The target is holo-[acyl-carrier-protein] synthase from Entomoplasmatales.

Target sequence, possibly one domain of the protein: MNPRVGIDILEISRLDLKPVFLERILTLHELEEYQKFEDLGRKKEFCAGRWAAKEAIYKVLDEKERLPFSQLEIGYRNDRPIILTSPFESIAISISHEKHYSVAIALRWQ

Starting nanobody binder, numbered sequentially along the chain: QVQLQESGGGLVQPGGSLRLSCAASGTSSIKFAMGWYRQAPGKERELVASINSEDSTKYAESVEGRFTISRDNVKNTLYLQMNSLKPEDTAMYYCRDIVRNSWGQGTQVTVSS

Co-folded model of the target and the binder:
Amino acid sequence: MNPRVGIDILEISRLDLKPVFLERILTLHELEEYQKFEDLGRKKEFCAGRWAAKEAIYKVLDEKERLPFSQLEIGYRNDRPIILTSPFESIAISISHEKHYSVAIALRWQ
Amino acid sequence: QVQLQESGGGLVQPGGSLRLSCAASGTSSIKFAMGWYRQAPGKERELVASINSEDSTKYAESVEGRFTISRDNVKNTLYLQMNSLKPEDTAMYYCRDIVRNSWGQGTQVTVSS
């Protein structure tokens, strides 16, 4: 069994949190979570992590399986990020942040 | 930044219909994700219906099939058509621009015989 692996890294400071961008990247539920943060740095970190994760997920999906990022919902279970969107729940993901970067990895078994 | 004003609430009998309107002012359009929320006395505010920038809609299970969210970008107005109203639909209804996190002041809907 050969796993597929995707990785992505994003520079947090480059994010411009315009409405069009938020709509493209975040699901409705993720937008609601995003709006709970008051700190701009935390908002950028949240959005960068979600974006990096969804880019990493795309790299383990076949082209025909790819959904808009706004339809790929990421949540948490036991403080670990998980994909909530069916049928991709079995794809493992991890997200990490530094001061300037967010990085995410996706791992998919056949 | 976006100012939202709801209208169309009122008293209606069970089985009746109402159409809520939400007029936007102060900025260009309501083309981003918009939603209708409601809050009954003693309950938390809940999402009733949403529409995203691509006009994809979602509904709470309790209202699916009875309520329809729609948008008129020319009039800069969001709508909620409410059919087959039940007493449990009694609540203050709020319009929200979800992306810009702007709320209207609400319009009361009361379903009572």
């Amino acid at each position: 069994m050969n796993p597929r692996v995707g990785i992505d890294i994003l520079e947090i400071s480059r994010l411009d949190l315009k409405p069009v961008f938020l709509e493209r990247i975040l699901t409705l539920h993720e937008l609601e979570e995003y709006q709970k943060f008051e700190d701009l740095g935390r908002k950028k970190e949240f959005c960068a992590g979600r974006w990096a994760a969804k880019e990493a997920i795309y790299k383990v999906l076949d082209e025909k399986e790819r959904l808009p990022f706004s339809q790929l919902e990421i949540g948490y279970r036991n403080d670990r990020p998980i994909i909530l969107t069916s049928p991709f729940e079995s794809i493992a993901i991890s997200i990490s942040h530094e001061k300037h970067y967010s990085v995410a990895i996706a791992l998919r078994w056949q | 930044q976006v100012q939202l004003q709801e209208s169309g609430g009122g008293l209606v009998q069970p089985g009746g219909s109402l159409r809520l309107s939400c007029a936007a002012s102060g900025t260009s359009s309501i083309k981003f994700a918009m939603g209708w929320y409601r809050q009954a006395p003693g309950k938390e505010r809940e999402l009733v219906a949403s529409i995203n920038s691509e006009d994809s809609t979602k509904y709470a299970e309790s209202v699916e099939g009875r309520f329809t969210i729609s948008r008129d970008n020319v009039k800069n107005t969001l709508y909620l058509q409410m059919n087959s109203l039940k007493p449990e639909d009694t609540a203050m209804y709020y319009c929200r621009d979800i992306v810009r996190n702007s709320w209207g002041q609400g319009t009361q809907v009361t379903v009572s015989s």

Every structure and effect described here comes from computer prediction rather than measurement.

Q: The binder's Ser50, in CDR2, grazes target Leu28, while Ile98, in CDR3, makes a backbone hydrogen bond to target Gln35. What do S50D and I98F do together?

A: They are predicted to destabilize the complex severely, leaving the starting design as the running best. The variant has no reliably modelled position on the target. A charge beside a greasy leucine could be costly, as could a bulky ring at 98, but this step cannot separate them.

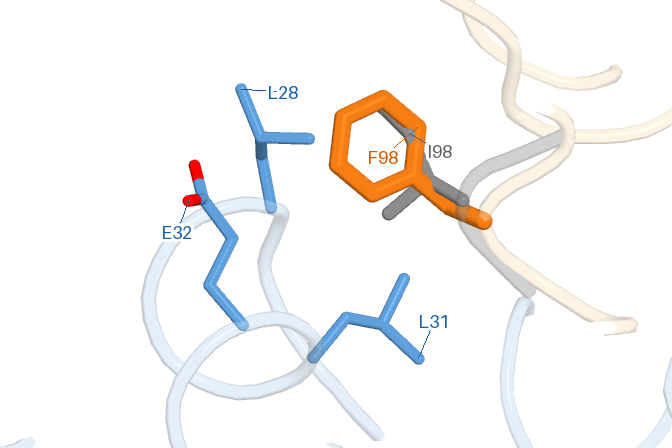
I98F near target Leu28, Leu31 and Glu32, with the variant overlaid on the earlier design's pose, the old side chain gray, the new one orange and target residues blue. Throughout, dashed lines are the polar contacts of just the one model drawn; the description keeps to bonds found in a majority of the models.

Q: In CDR2, Ile51 has no consistent contact with the target, and Ser53 hydrogen bonds to target Glu23 through both backbone and side chain. How do I51G and S53A fare?

A: The pair is predicted to strengthen binding and becomes the running best. Ala53 keeps the backbone bond, and Gly51 brushes target Leu28. The binder's Ser50 and Asn52 now rest against that leucine, and its Val99 reaches target Leu31. Smaller side chains may let the loop settle closer, outweighing the lost serine bond.

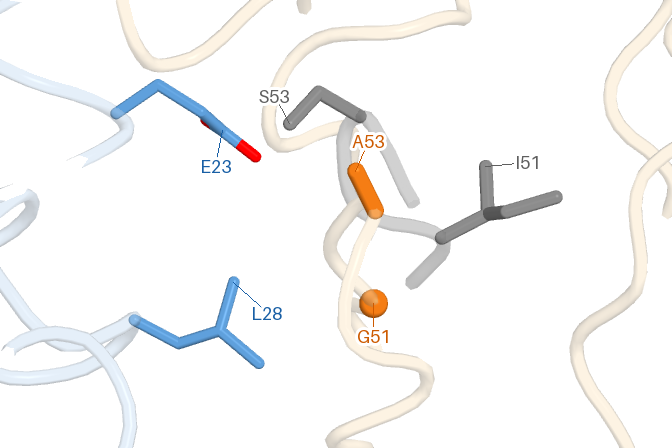
S53A and I51G with target Glu23 and Leu28.

Q: Glu54 in CDR2 lies against target Pro68 and Gln71, with a backbone hydrogen bond to the latter. What happens with the shorter acid, E54D?

A: It underperforms the running best in silico. Asp54 hydrogen bonds to Gln71 but leaves Pro68. The binder's Ser50 gains a bond to target Glu32, while its Phe32 loses target Val20, and bonds from Ala33 to target Glu23 and Tyr37 to target Glu32 disappear. Shorter reach may pull the whole binder slightly out of place.

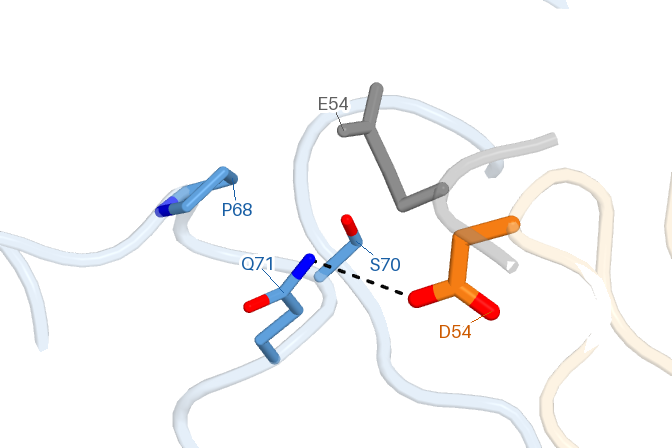
E54D with target Pro68, Ser70 and Gln71.

Q: In CDR3, Arg96 forms a salt bridge with target Glu32, and Asn101 rests on target Gln35. What comes of R96W with N101D?

A: Predicted binding weakens, so neither is kept. Trp96 lies against Glu32 and Gln35, and Asp101 stays on Gln35. The binder's Lys58 takes up a salt bridge to Glu32, but its Tyr37 and Ala53 lose hydrogen bonds. Removing a positive charge and adding a negative one may suit this acidic patch poorly.

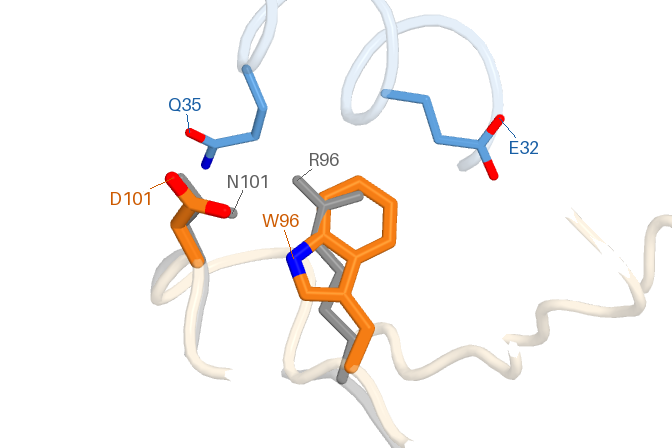
R96W and N101D with target Glu32 and Gln35.

Q: Val99 in CDR3 nestles against target Pro19, Leu22 and Leu31, and its backbone bonds to target Gln35. What is the effect of V99P?

A: This substitution is predicted to destabilize the complex and is dropped. Pro99 holds on to Pro19 and Gln35 but loses the leucines, and the binder's Ala53 loses its bond to target Glu23. Proline's ring curls back onto the backbone, probably leaving the hydrophobic patch underfilled.

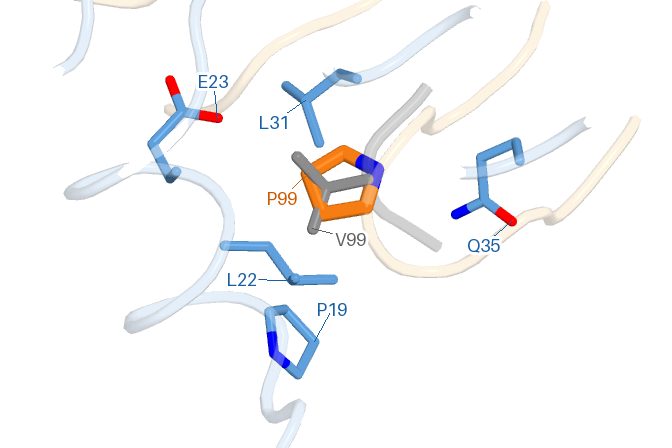
V99P with target Pro19, Leu22, Glu23, Leu31 and Gln35.

Q: Lys58 in CDR2 only skims target Leu28 and His29. What if K58R is combined with V99I, at the valine touching target Pro19, Leu22 and Leu31?

A: The combination outperforms in silico and is carried forward. Arg58 makes fuller contact with Leu28 and His29, while Ile99 keeps all of valine's partners. Arginine's broad, flat tip and isoleucine's extra carbon could each improve the fit, so the credit stays with the pair.

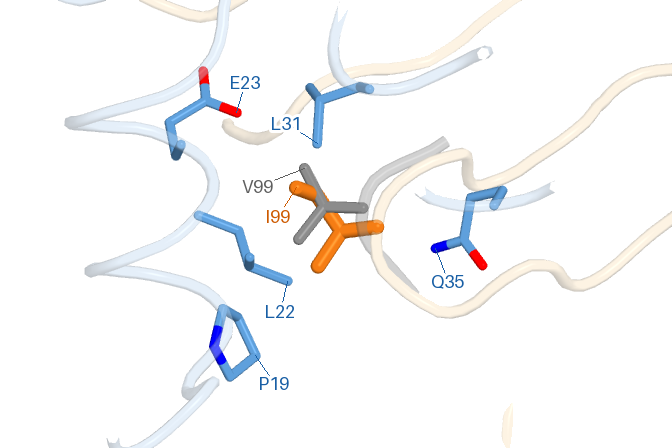
V99I with target Pro19, Leu22, Glu23, Leu31 and Gln35.

Q: The binder's Asn52 and Arg58 both lean on target Leu28, with Arg58 also covering target His29. How does the design respond to N52T and R58T?

A: Binding is predicted to weaken sharply, and the running best stands. Thr52 touches Leu28 and target Glu23, but Thr58 hardly reaches Leu28 and misses His29. The backbone bond from the binder's Ala53 to Glu23 also goes. Threonine may be too short at 58, though the substitution at 52 could share the blame.

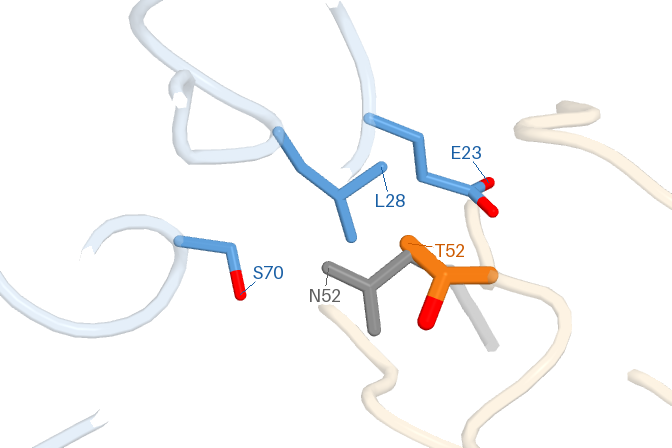
N52T with target Glu23, Leu28 and Ser70.

Q: Glu54 of the binder now lightly touches target Pro68, Ser70 and Gln71, and nearby Ser56 skims target Leu28 and Gln71. What do the hydrophobic substitutions E54L and S56I bring?

A: Predicted binding is essentially unchanged, and they are not adopted. Leu54 settles on Pro68, Ile56 on Gln71, and the binder's Ala53 against target Glu23. This fairly polar edge of the site seems to tolerate greasy side chains without rewarding them.

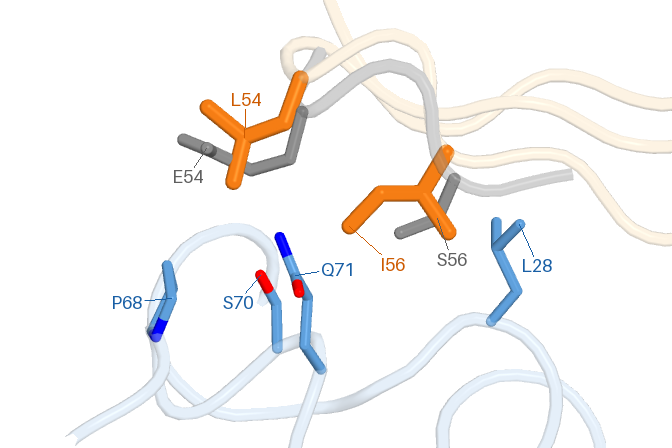
E54L and S56I with target Leu28, Pro68, Ser70 and Gln71.

Q: Ala33 in CDR1 bonds to target Glu23 through its backbone, and Arg58 in CDR2 covers target Leu28 and His29. What follows from A33H and R58H?

A: The variant underperforms by a wide margin in silico and is discarded. His33 keeps the backbone bond and presses against Glu23, while His58 retains only Leu28. The binder's Asn52 leaves Leu28 to bond with Glu23, and Ala53 loses its own bond there. Crowding at 33, lost reach at 58, or both may be responsible.

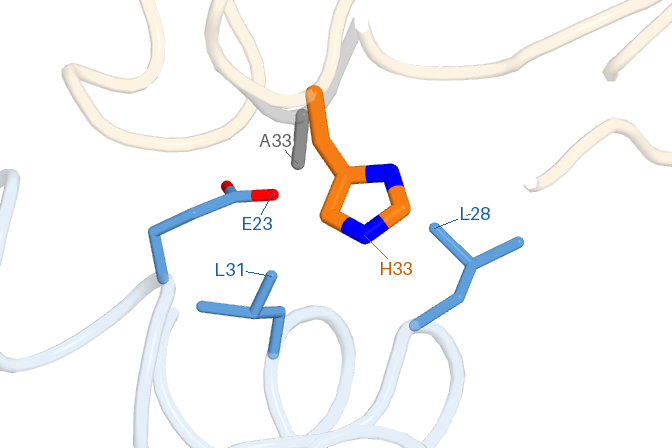
A33H with target Glu23, Leu28 and Leu31.

Q: The binder's Gly51 makes only glancing contact with target Leu28. What does G51I, restoring the original residue, do?

A: The reversal is predicted to weaken binding, so glycine stays. Ile51 touches Leu28 just as lightly, but the binder's Arg58 leaves that leucine for a salt bridge with target Glu73. Glycine's benefit therefore looks indirect, perhaps through the shape it allows CDR2 to take.

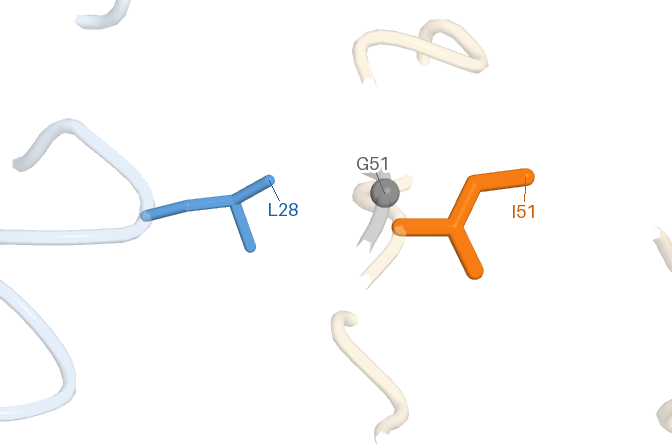
G51I with target Leu28.

Q: In CDR3, Ile98 sits on target Leu31 and bonds through its backbone to target Gln35, while Arg100 brushes Gln35 and target Pro19. How do I98F and R100T compare with the running best?

A: They are predicted to destabilize the complex greatly and are left behind. Phe98 keeps the backbone bond but shifts from Leu31 to target Glu32, and Thr100 has no lasting contact. The binder's Tyr37 no longer rests against Glu32, and the Arg96 salt bridge breaks. The ring may be displacing these partners, although Phe98 is never tested alone.

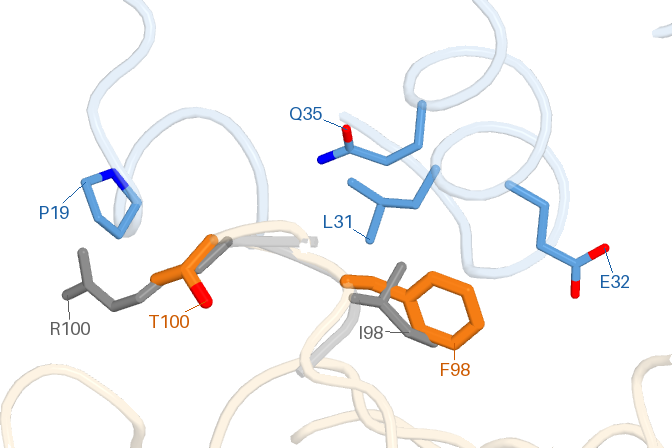
I98F and R100T with target Pro19, Leu31, Glu32 and Gln35.

Q: Asp55 in CDR2 has no persistent contact with the target. What happens with D55G?

A: Predicted binding strengthens, making this the running best. Gly55 does not engage the target either, but the neighboring Glu54 gains a hydrogen bond to target Ser70. Glycine may ease the loop's turn, and removing a negative charge could also help near an acidic surface.

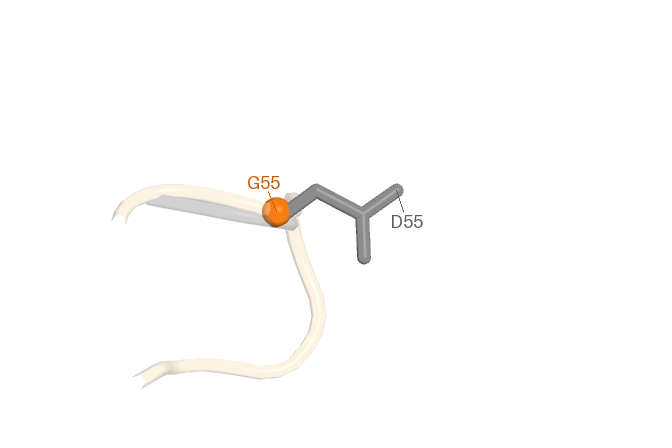
D55G, with no target residue close enough to be drawn.

Q: The binder's Ile99 fits against target Pro19, Leu22 and Leu31, with a backbone bond to target Gln35. What does I99Y do there?

A: A large loss of binding is predicted, and isoleucine stays. Tyr99 keeps Pro19, Leu22 and Gln35 and extends to target Leu17 and Lys18, hydrogen bonding to the Leu17 backbone. However, it gives up Leu31, and the binder's Arg58 replaces Arg96 in the salt bridge to target Glu32. Tyrosine appears too long to fit without disturbing its surroundings.

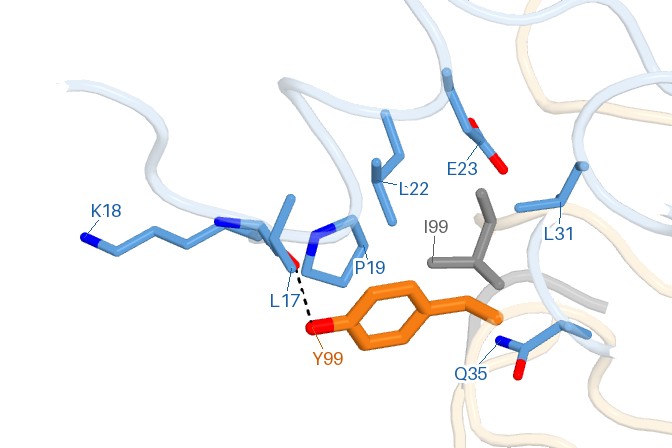
I99Y with target Leu17, Lys18, Pro19, Leu22, Glu23, Leu31 and Gln35.

Q: Phe32 in CDR1 spans target Pro19, Val20 and Glu23, and Asn52 in CDR2 rests on target Leu28. What is the result of F32L and N52S?

A: In silico, the pair underperforms and is set aside. Ser52 still contacts Leu28, but Leu32 loses Val20 and only grazes Pro19 and Glu23. The missing aromatic face is the more visible explanation, since leucine covers less of this helix.

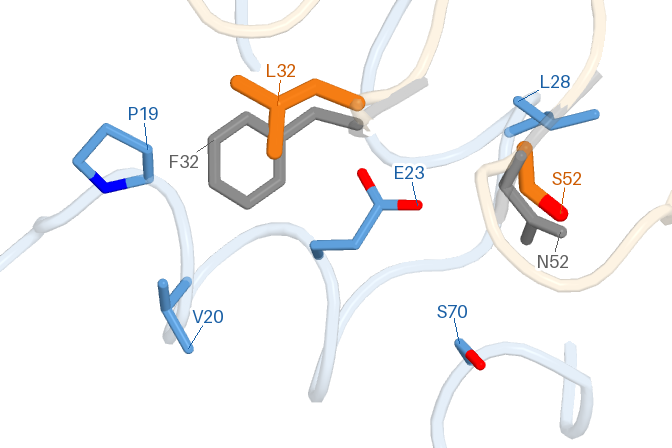
F32L and N52S with target Pro19, Val20, Glu23, Leu28 and Ser70.

Q: Target Leu28 is in firm contact with the binder's Asn52 and light contact with its Thr57. Where do N52Y and T57I lead?

A: The complex is predicted to be less stable, so the running best holds. Ile57 remains peripheral, while Tyr52 keeps Leu28, touches target Glu23 and bonds to the backbone of target Leu26. Meanwhile, the binder's Phe32 loses target Val20, and its Ala53 and Glu54 lose bonds to Glu23 and target Ser70. Making room for the ring may cost more than it returns.

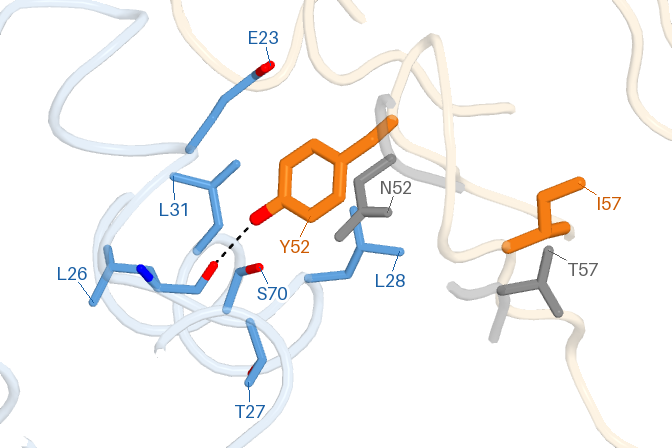
N52Y and T57I with target Glu23, Leu26, Thr27, Leu28, Leu31 and Ser70.

Q: The binder's Phe32 lies across target Pro19, Val20 and Glu23, and its Ala53 backbone bonds to Glu23. How do F32Y and A53L turn out?

A: They perform about level with the running best in silico and do not replace it. Tyr32 keeps the same partners, and Leu53 keeps the bond. Tyrosine presumably offers the same flat face, while a backbone contact can survive a change of side chain.

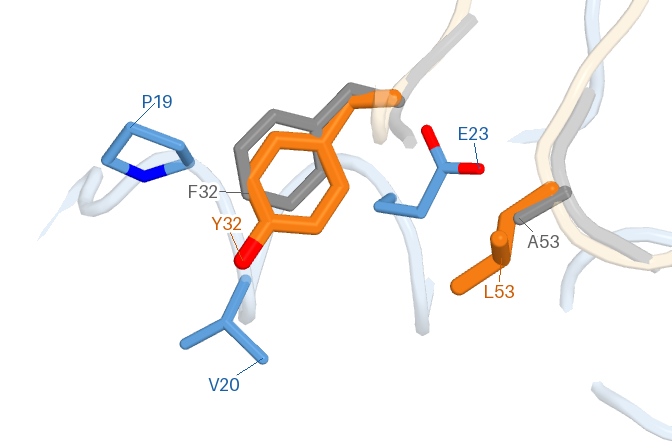
F32Y and A53L with target Pro19, Val20 and Glu23.

Q: The binder's Phe32 touches target Pro19, Val20 and Glu23, and its Ile99 touches target Pro19, Leu22 and Leu31. What do F32L and I99L do together?

A: They are predicted to weaken binding and are not kept. Leu99 retains isoleucine's contacts and adds Glu23, and the binder's Arg100 settles against Pro19, but Leu32 holds only Glu23. This echoes the earlier F32L pairing and points toward the lost ring, though neither step isolates it.

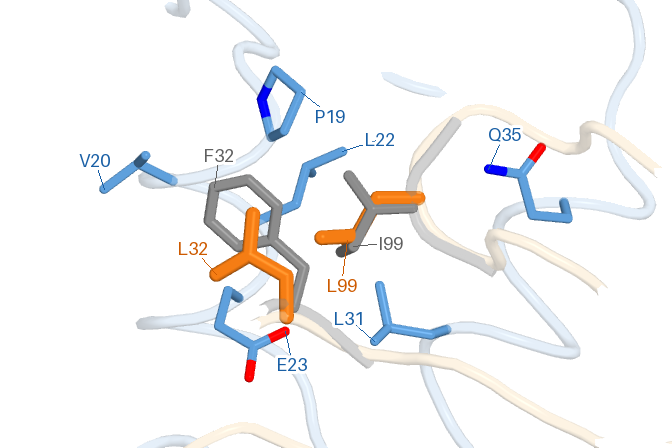
I99L and F32L with target Pro19, Val20, Leu22, Glu23, Leu31 and Gln35.

The best design overall carries I51G, S53A, D55G, K58R and V99I. It far outperforms the starting nanobody in silico, and its interface is modelled with confidence.

Final sequence: QVQLQESGGGLVQPGGSLRLSCAASGTSSIKFAMGWYRQAPGKERELVASGNAEGSTRYAESVEGRFTISRDNVKNTLYLQMNSLKPEDTAMYYCRDIIRNSWGQGTQVTVSS

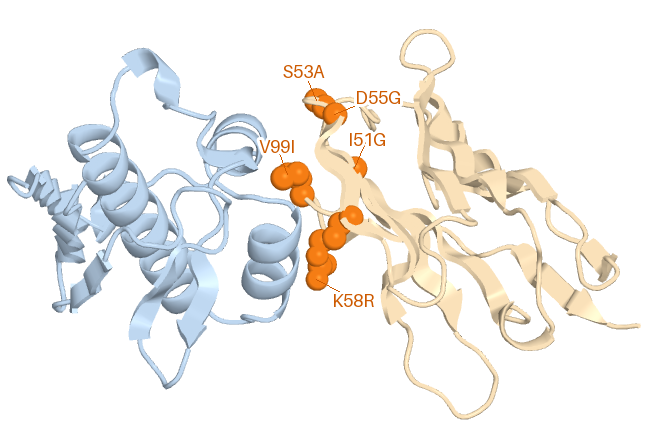
The whole final complex, with the target pale blue, the binder pale orange and side chains that differ from the start as orange spheres.

Against this target, the predictions favor a medium-sized, branched hydrophobic residue at binder position 99, fitted to target Pro19, Leu22 and Leu31. Isoleucine or valine serves, while proline and tyrosine fare poorly. Binder Ile98 also covers Leu31, and the backbones at 98 and 99 bond to target Gln35. Binder position 32 appears to want an aromatic ring over target Pro19, Val20 and Glu23.

The favored polar anchors are binder Arg96 and Tyr37 at target Glu32, and the backbones of binder Ala33 and Ala53 at target Glu23. In CDR2, the predictions prefer compact residues at 50 and 52 against target Leu28, glycines at 51 and 55, and a long arginine at 58 reaching target His29. Binder Glu54 contacts target Pro68 and Ser70, and shortening it to aspartate is unfavorable.

The predictions argue against extra bulk near these anchors, since every variant adding a ring at binder position 33, 52, 96, 98 or 99 underperforms, though mostly alongside another substitution. New contacts do not appear to make up for dislodging the Arg96 salt bridge or the backbone bonds to target Glu23.